Biochemist: The target is an HTH APSES-type domain-containing protein from Rhizopus.

Target sequence: MDLNHSRPSLNVVDWEHENTACYQIEARDICVSRRQDNDMVNCTKLLNLAGLSRTRREAILNDEGHRVVARVGSMALKGVWLPLDRAKYLAETYGLTDLLYPLLVNDPSNFLSSQSN

Starting minibinder: GISEEQKEFARAVYRDLFDKFLKKWRKQGFSKEEIIKRFEKWKNEVVQFRLDDFGDEERAEFLKELVEDLIKEVQ

Computed backbone of the complex, before any changes:
């Protein structure tokens, strides 16, 4: 098994419908995105990364007061978006903070994989 | 406290980030001293990240020591 195959990588993708770019990290074959314009994070994907069932994810997300539901865009961008501080809380609760660290820092651009040269 | 499984996971994640930074900075021609200064700054940022939002002094100290051990490899 090539253990290097699973390394998280941070990229930027455009979300044309919302006129913003997103930081996006892929881990365990799941992409978690953070909007650059308002720092909201796709927490449907974050909780999917945590391995929670759909029912449990919906229960958690429905209890959030400052949520925005995105129904348009790629599969990685659809879902329930929460403010960065709420995303950090969920990441810590489910043990994902280290895995998602490059996405959750104040300035993720320092970790962009396109800077390899 | 921090479980051994959580510690091993953190070691793998921060090792991967360390290796990427080291490779990048060596390609850019930075000296050993310059690389160590950049890693010391990164260590402080990792620690502050855990303290600012979570107040988790135990995990912050673990991560500080983890990154300090990685920095020794530049020496």
């Amino acid at each position: 098994m090539d253990l290097n195959h699973s390394r998280p990588s941070l990229n930027v993708v455009d979300w044309e419908h919302e006129n913003t770019a997103c930081y996006q990290i892929e881990a365990r074959d799941i992409c978690v995105s953070r909007r650059q314009d308002n720092d909201m994070v796709n927490c449907t994907k974050l909780l999917n990364l945590a391995g929670l069932s759909r029912t449990r994810r919906e229960a958690i997300l429905n209890d959030e007061g400052h949520r925005v539901v995105a129904r348009v865009g790629s599969m990685a961008l659809k879902g329930v978006w929460l403010p960065l501080d709420r995303a950090k809380y969920l990441a810590e609760t489910y043990g994902l903070t280290d895995l998602l660290y490059p996405l959750l820092v104040n300035d993720p651009s320092n970790f962009l994989s396109s800077q390899s040269n | 406290g921090i479980s051994e499984e959580q510690k091993e996971f953190a070691r793998a994640v921060y090792r991967d980030l360390f290796d990427k930074f080291l490779k990048k900075w060596r390609k850019q021609g930075f000296s050993k001293e310059e690389i160590i200064k950049r890693f010391e700054k990164w260590k402080n940022e990792v620690v502050q990240f855990r303290l600012d939002d979570f107040g988790d002094e135990e995990r912050a100290e673990f991560l500080k020591e983890l990154v300090e051990d990685l920095i020794k490899e530049v020496q």

Structural biologist: All the structures and binding outcomes here are computed, and none is measured.

Biochemist: What does V46A do in the binder's second helix?

Structural biologist: The modelled interface deteriorates sharply. V46 packs against the target's Y101, and with alanine there is no reliable pose. The valine's branched side chain probably provides nonpolar cover that a methyl group cannot.

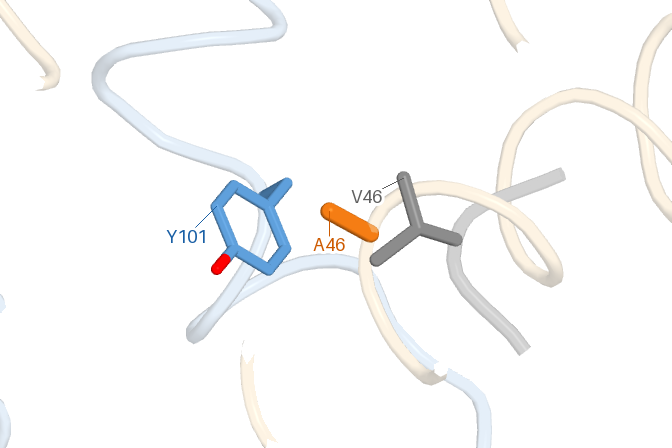
V46A beside target Y101, with the old side chain in gray, the new one in orange and target residues in blue. Here and below, any dashes link polar atoms that lie close in one sampled model; the text counts only contacts that most of the models share.

Biochemist: And D56E, in the binder loop after that helix?

Structural biologist: It is predicted to be harmful. D56 lies near the target's E92, which is also negative, and the glutamate design has no dependable placement. A longer acid might worsen the repulsion, but that is conjecture.

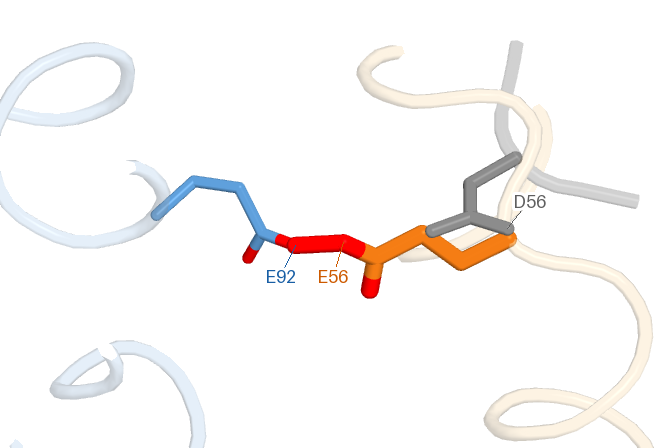
D56E with target E92.

Biochemist: What about R59K in the third helix?

Structural biologist: The modelled interface improves greatly, making this the current lead. Arginine only grazes the target's D98, whereas lysine forms a salt bridge with it. Both are positive, so the difference presumably lies in where the charge can settle.

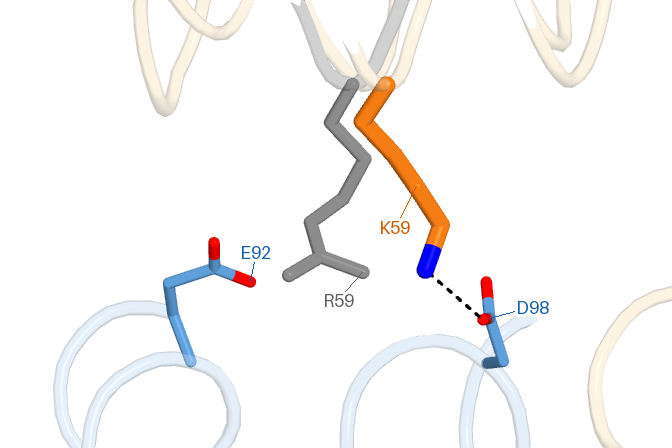
R59K with target E92 and D98.

Biochemist: How does K24Y, in the first helix, compare with that lead?

Structural biologist: It is computed to be unfavorable. K24 hydrogen-bonds to the backbone of target N110, while tyrosine rests against S114 and Q115. Contact with the target's polar tail seems a poor replacement for the lysine.

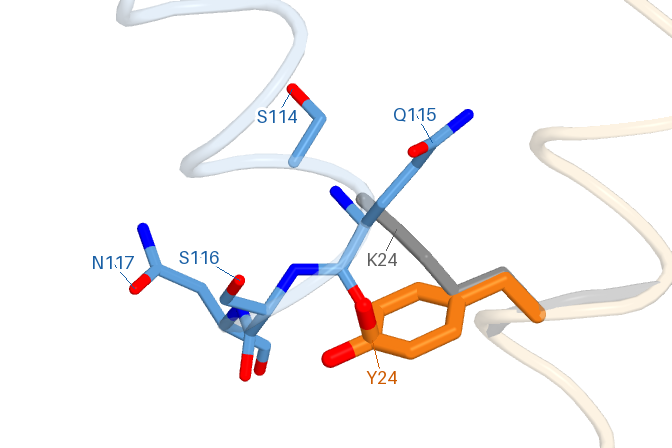
K24Y with target S114, Q115, S116 and N117, the old binder superimposed on the new pose.

Biochemist: What happens with R50W in the second helix?

Structural biologist: This mutation is predicted to be helpful and joins R59K in the current lead. Arginine forms salt bridges with the target's E92 and D98 and touches T97; tryptophan lies against E92 and T97. The broad ring apparently outweighs the lost charge pairing, even though binder L17 also loses contact with target Y101.

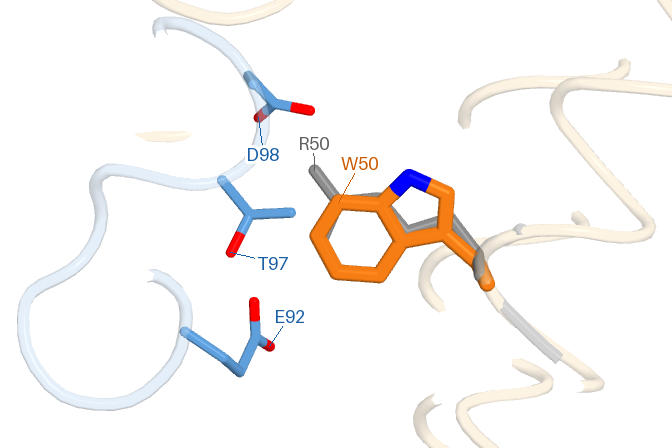
R50W with target E92, T97 and D98.

Biochemist: And L63N in the third helix?

Structural biologist: The modelled interface deteriorates badly. Either residue merely brushes target D98, so the changes lie elsewhere. Binder Y14 loses its hydrogen bond and packing with D98, and V46 leaves target Y101, although L17 gains Y101 and W50 gains D98. I infer that leucine supports the binder's helices from within, a job ill suited to a polar amide.

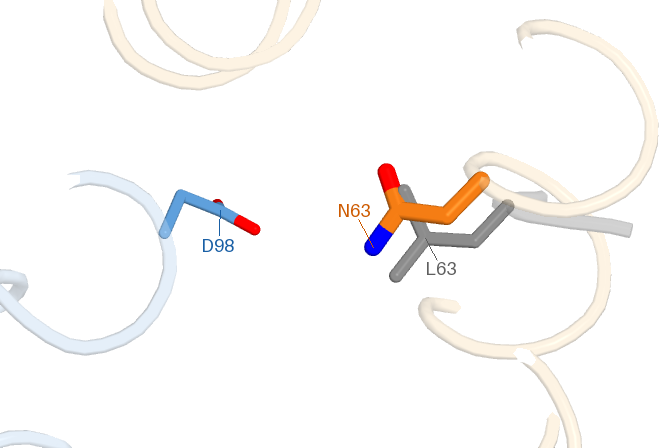
L63N with target D98.

Biochemist: What does F9W do in the first helix?

Structural biologist: It is computed to be strongly unfavorable. Phenylalanine sits against the target's L99, while tryptophan gives that up and scarcely reaches R28. The larger ring may not fit, and it gains little in exchange.

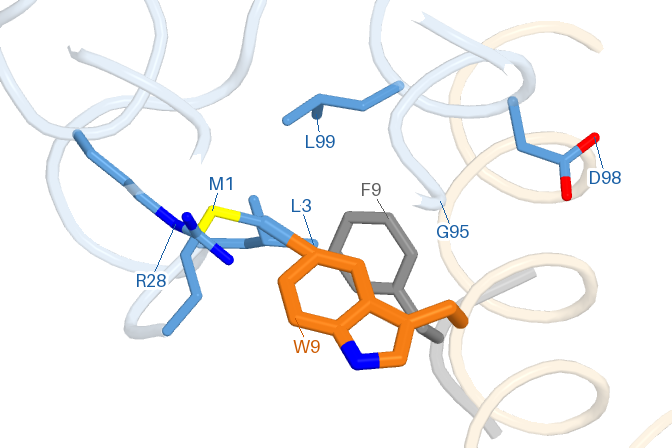
F9W with target residues including R28, D98 and L99.

Biochemist: How about F49D in the second helix?

Structural biologist: The predicted harm is large. F49 covers the target's T97, Y101 and L104, and aspartate leaves the binder without a credible pose. A short, charged side chain is probably a poor match for this mostly nonpolar patch.

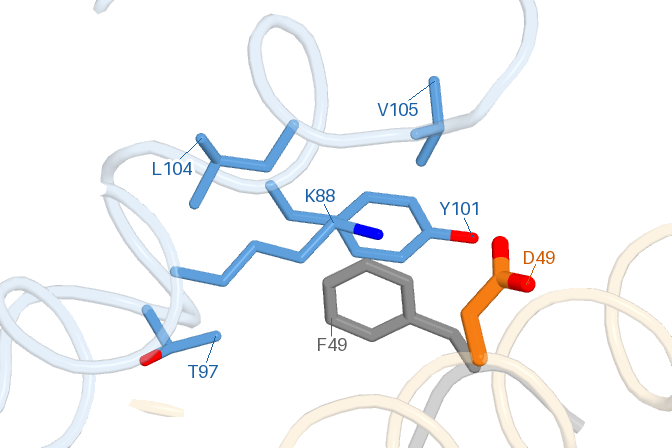
F49D with target residues including T97, Y101 and L104, the variant superimposed on the earlier design's pose.

Biochemist: And D53N, one helical turn along?

Structural biologist: The modelled interface improves, so the current lead now carries R59K, R50W and D53N. The salt bridge to target K88 becomes a hydrogen bond, and the packing against it remains. Removing a negative charge may help because the target's E92 and the binder's D56 are in the same region.

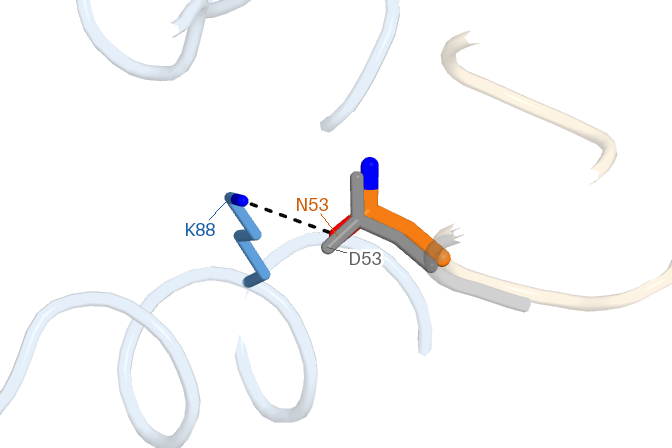
D53N with target K88.

Biochemist: What comes of F21Y in the first helix?

Structural biologist: It is predicted to be harmful. Tyrosine keeps the phenylalanine's contact with target F111, and adds packing against N110 and a hydrogen bond to its backbone. Those contacts don't explain the loss.

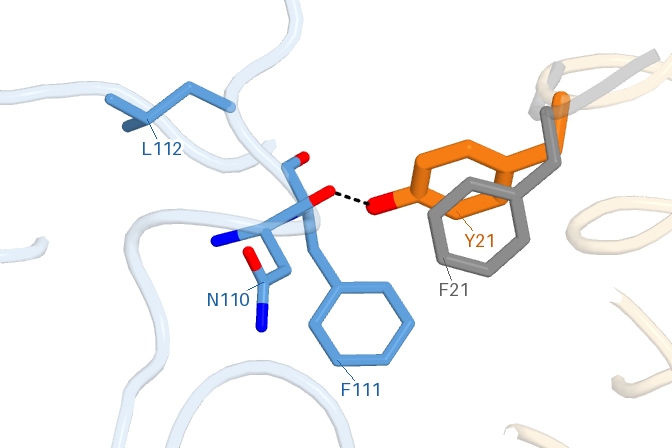
F21Y with target N110, F111 and L112.

Biochemist: And the same substitution at the end of the second helix, F54Y?

Structural biologist: That is predicted to be harmless but no better, so F54 stays. Both rings lie against the target's K88, E92 and T97, and tyrosine adds hydrogen bonds to T97 and the K88 backbone. These may only repay the cost of taking its hydroxyl out of water.

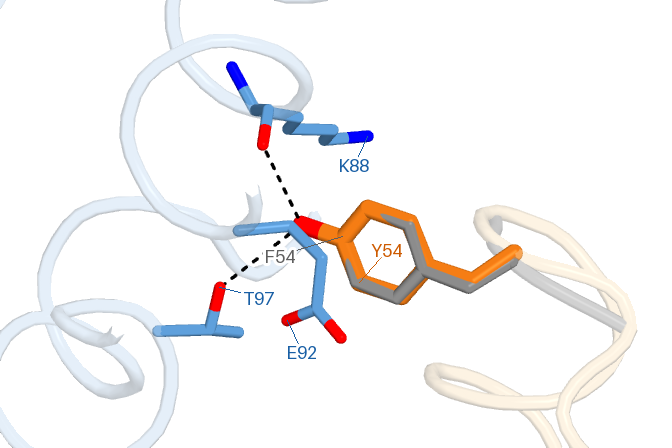
F54Y with target K88, E92 and T97.

Biochemist: Back at binder position 50, what does W50E do?

Structural biologist: The modelled interface deteriorates severely. In the current lead, tryptophan contacts target T97 and D98; glutamate instead puts a negative charge near D98. Binder F49 also loses T97, and neither a new hydrogen bond from K59 to T97 nor D56 moving away from target E92 compensates. Taken with the arginine result, this suggests the site prefers a broad ring and dislikes an acid.

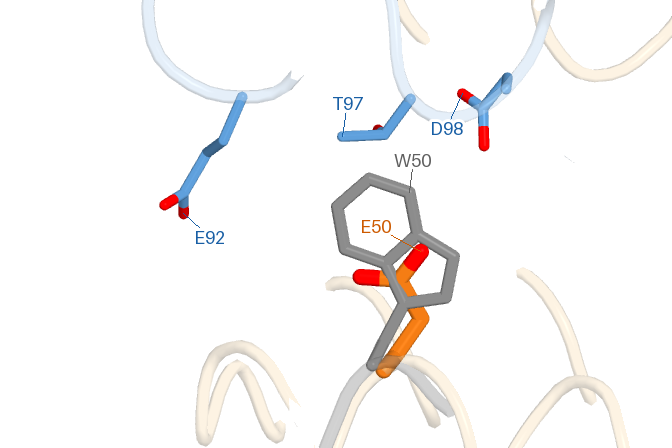
W50E with target E92, T97 and D98.

Biochemist: And F49L next door?

Structural biologist: It is computed to be highly unfavorable. The phenylalanine spans target T97, Y101, L104 and V105, and with leucine no trustworthy pose emerges. Since aspartate and leucine both fare badly, being nonpolar seems insufficient; the ring's size and flatness probably matter.

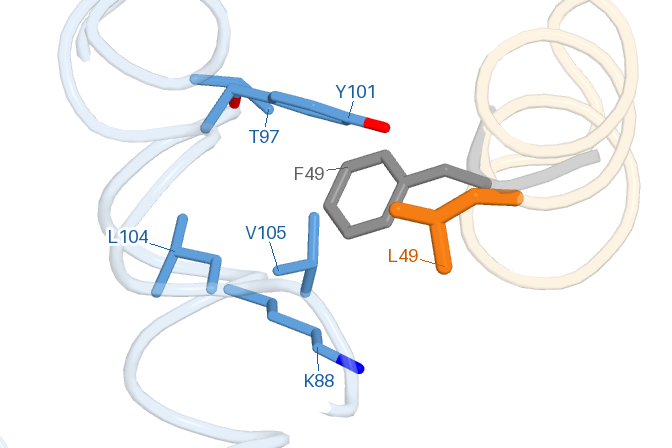
F49L with target residues including T97, Y101, L104 and V105, the variant superimposed on the earlier design's pose.

Biochemist: What about K24I in the first helix?

Structural biologist: The modelled interface deteriorates. K24 only skims target N110 in the current lead, and isoleucine makes no lasting contact. So small a change explains little, though both this and K24Y would fit a preference for a flexible, charged residue at an exposed edge.

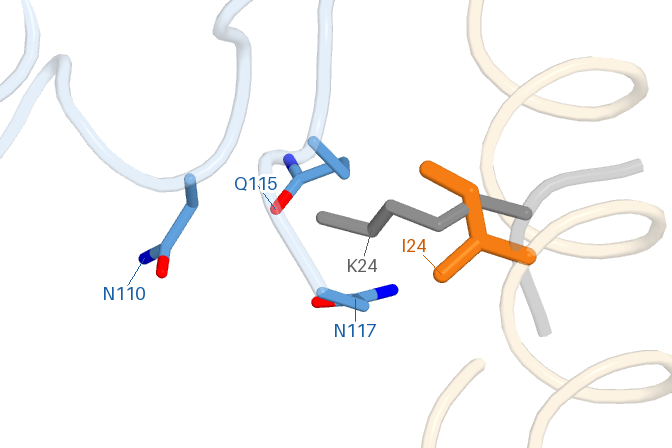
K24I with target N110, Q115 and N117.

Biochemist: How does L17F fare in that helix?

Structural biologist: It is computed to be neutral, and L17 is retained. Leucine nestles against the target's P102 and F111, and phenylalanine reaches Y101 as well. The patch appears to accept either nonpolar side chain without rewarding the extra bulk.

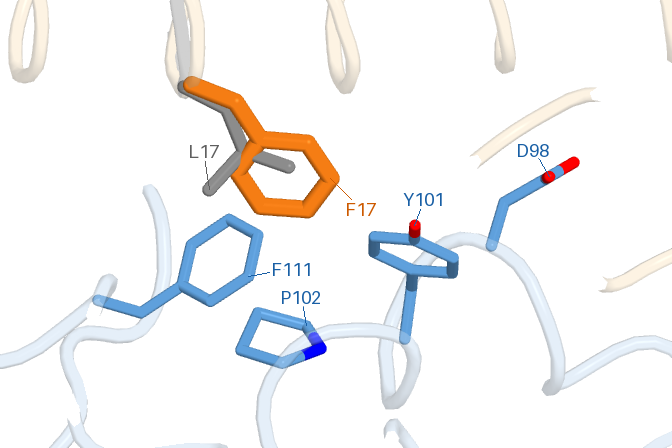
L17F with target D98, Y101, P102 and F111.

Biochemist: And F9E?

Structural biologist: The modelled interface is about as good as before, so the lead keeps F9. Packing on target L99 gives way to a salt bridge with R28, and binder K24 picks up target Q115. The L99 contact thus looks replaceable, and tryptophan's trouble may have been bulk with no compensating interaction.

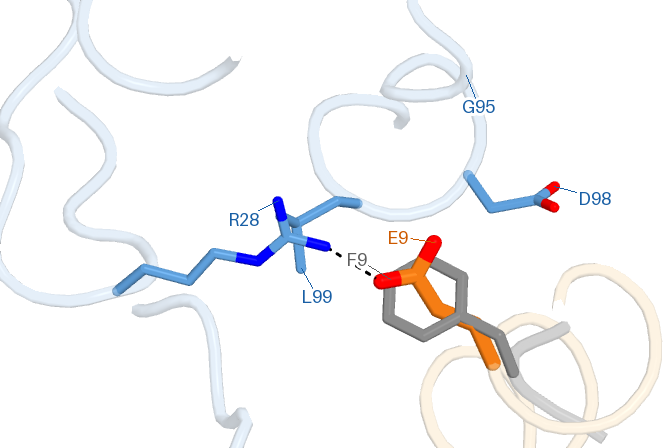
F9E with target R28, G95, D98 and L99.

Biochemist: What does Y14R do, also in the first helix?

Structural biologist: It is predicted to be very harmful. Tyrosine hydrogen-bonds to target D98 and lies against both D98 and Y101. Arginine still touches D98, forms a salt bridge with it and hydrogen-bonds to the G95 backbone, but it loses Y101. The binder shifts, and its L17 comes off target P102. The aromatic ring probably helps seat this helix in a way charge pairing cannot.

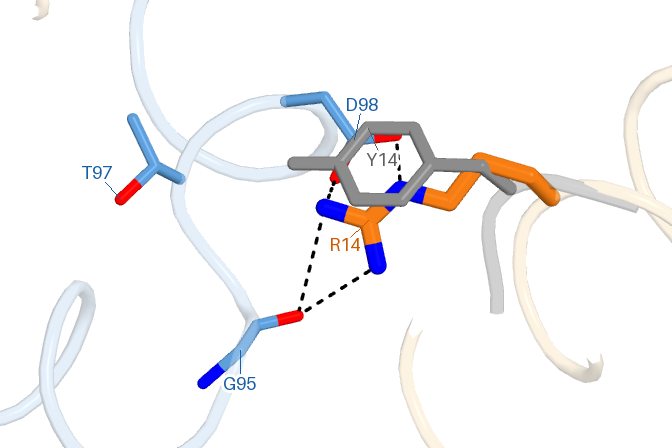
Y14R with target G95, T97 and D98, the old binder superimposed on the new pose.

Biochemist: Which design is best overall?

Structural biologist: The one carrying R59K, R50W and D53N. It is computed to be far more favorable than the start, and its interface is predicted with confidence.

Final sequence: GISEEQKEFARAVYRDLFDKFLKKWRKQGFSKEEIIKRFEKWKNEVVQFWLDNFGDEEKAEFLKELVEDLIKEVQ

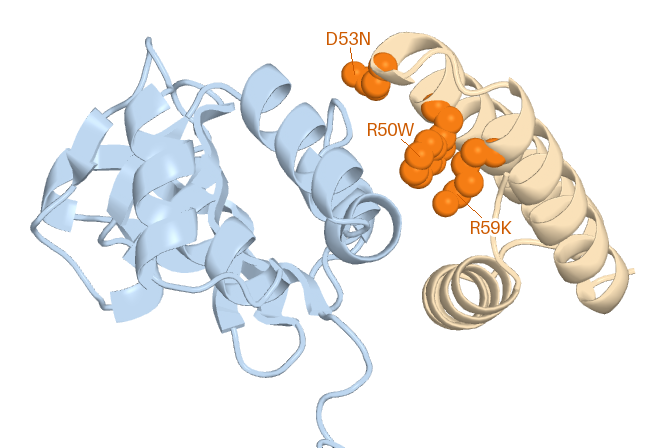
The final complex, with the target in pale blue, the binder in pale orange and side chains that differ from the start as orange spheres.

Biochemist: So what does this target want from a binder?

Structural biologist: The predictions favor nonpolar cover around the target's Y101, supplied by the binder's V46 and the aromatic rings of Y14 and F49, with L63 probably supporting the fold. Around target D98 they favor tyrosine's hydrogen bond from binder position 14, tryptophan at 50 and lysine at 59. Facing target K88, a neutral amide at 53 is preferred to an acid, and phenylalanine is preferred to tyrosine at 21, against target F111.

There is some latitude in the binder: leucine or phenylalanine at 17, phenylalanine or tyrosine at 54, and phenylalanine or glutamate at 9. The predictions argue against shrinking 46 or 49, arginine at 14, tryptophan at 9, asparagine at 63, glutamate at 50 or 56, and tyrosine or isoleucine in place of K24. On this surface, an added hydrogen bond or salt bridge does not by itself promise better predicted binding.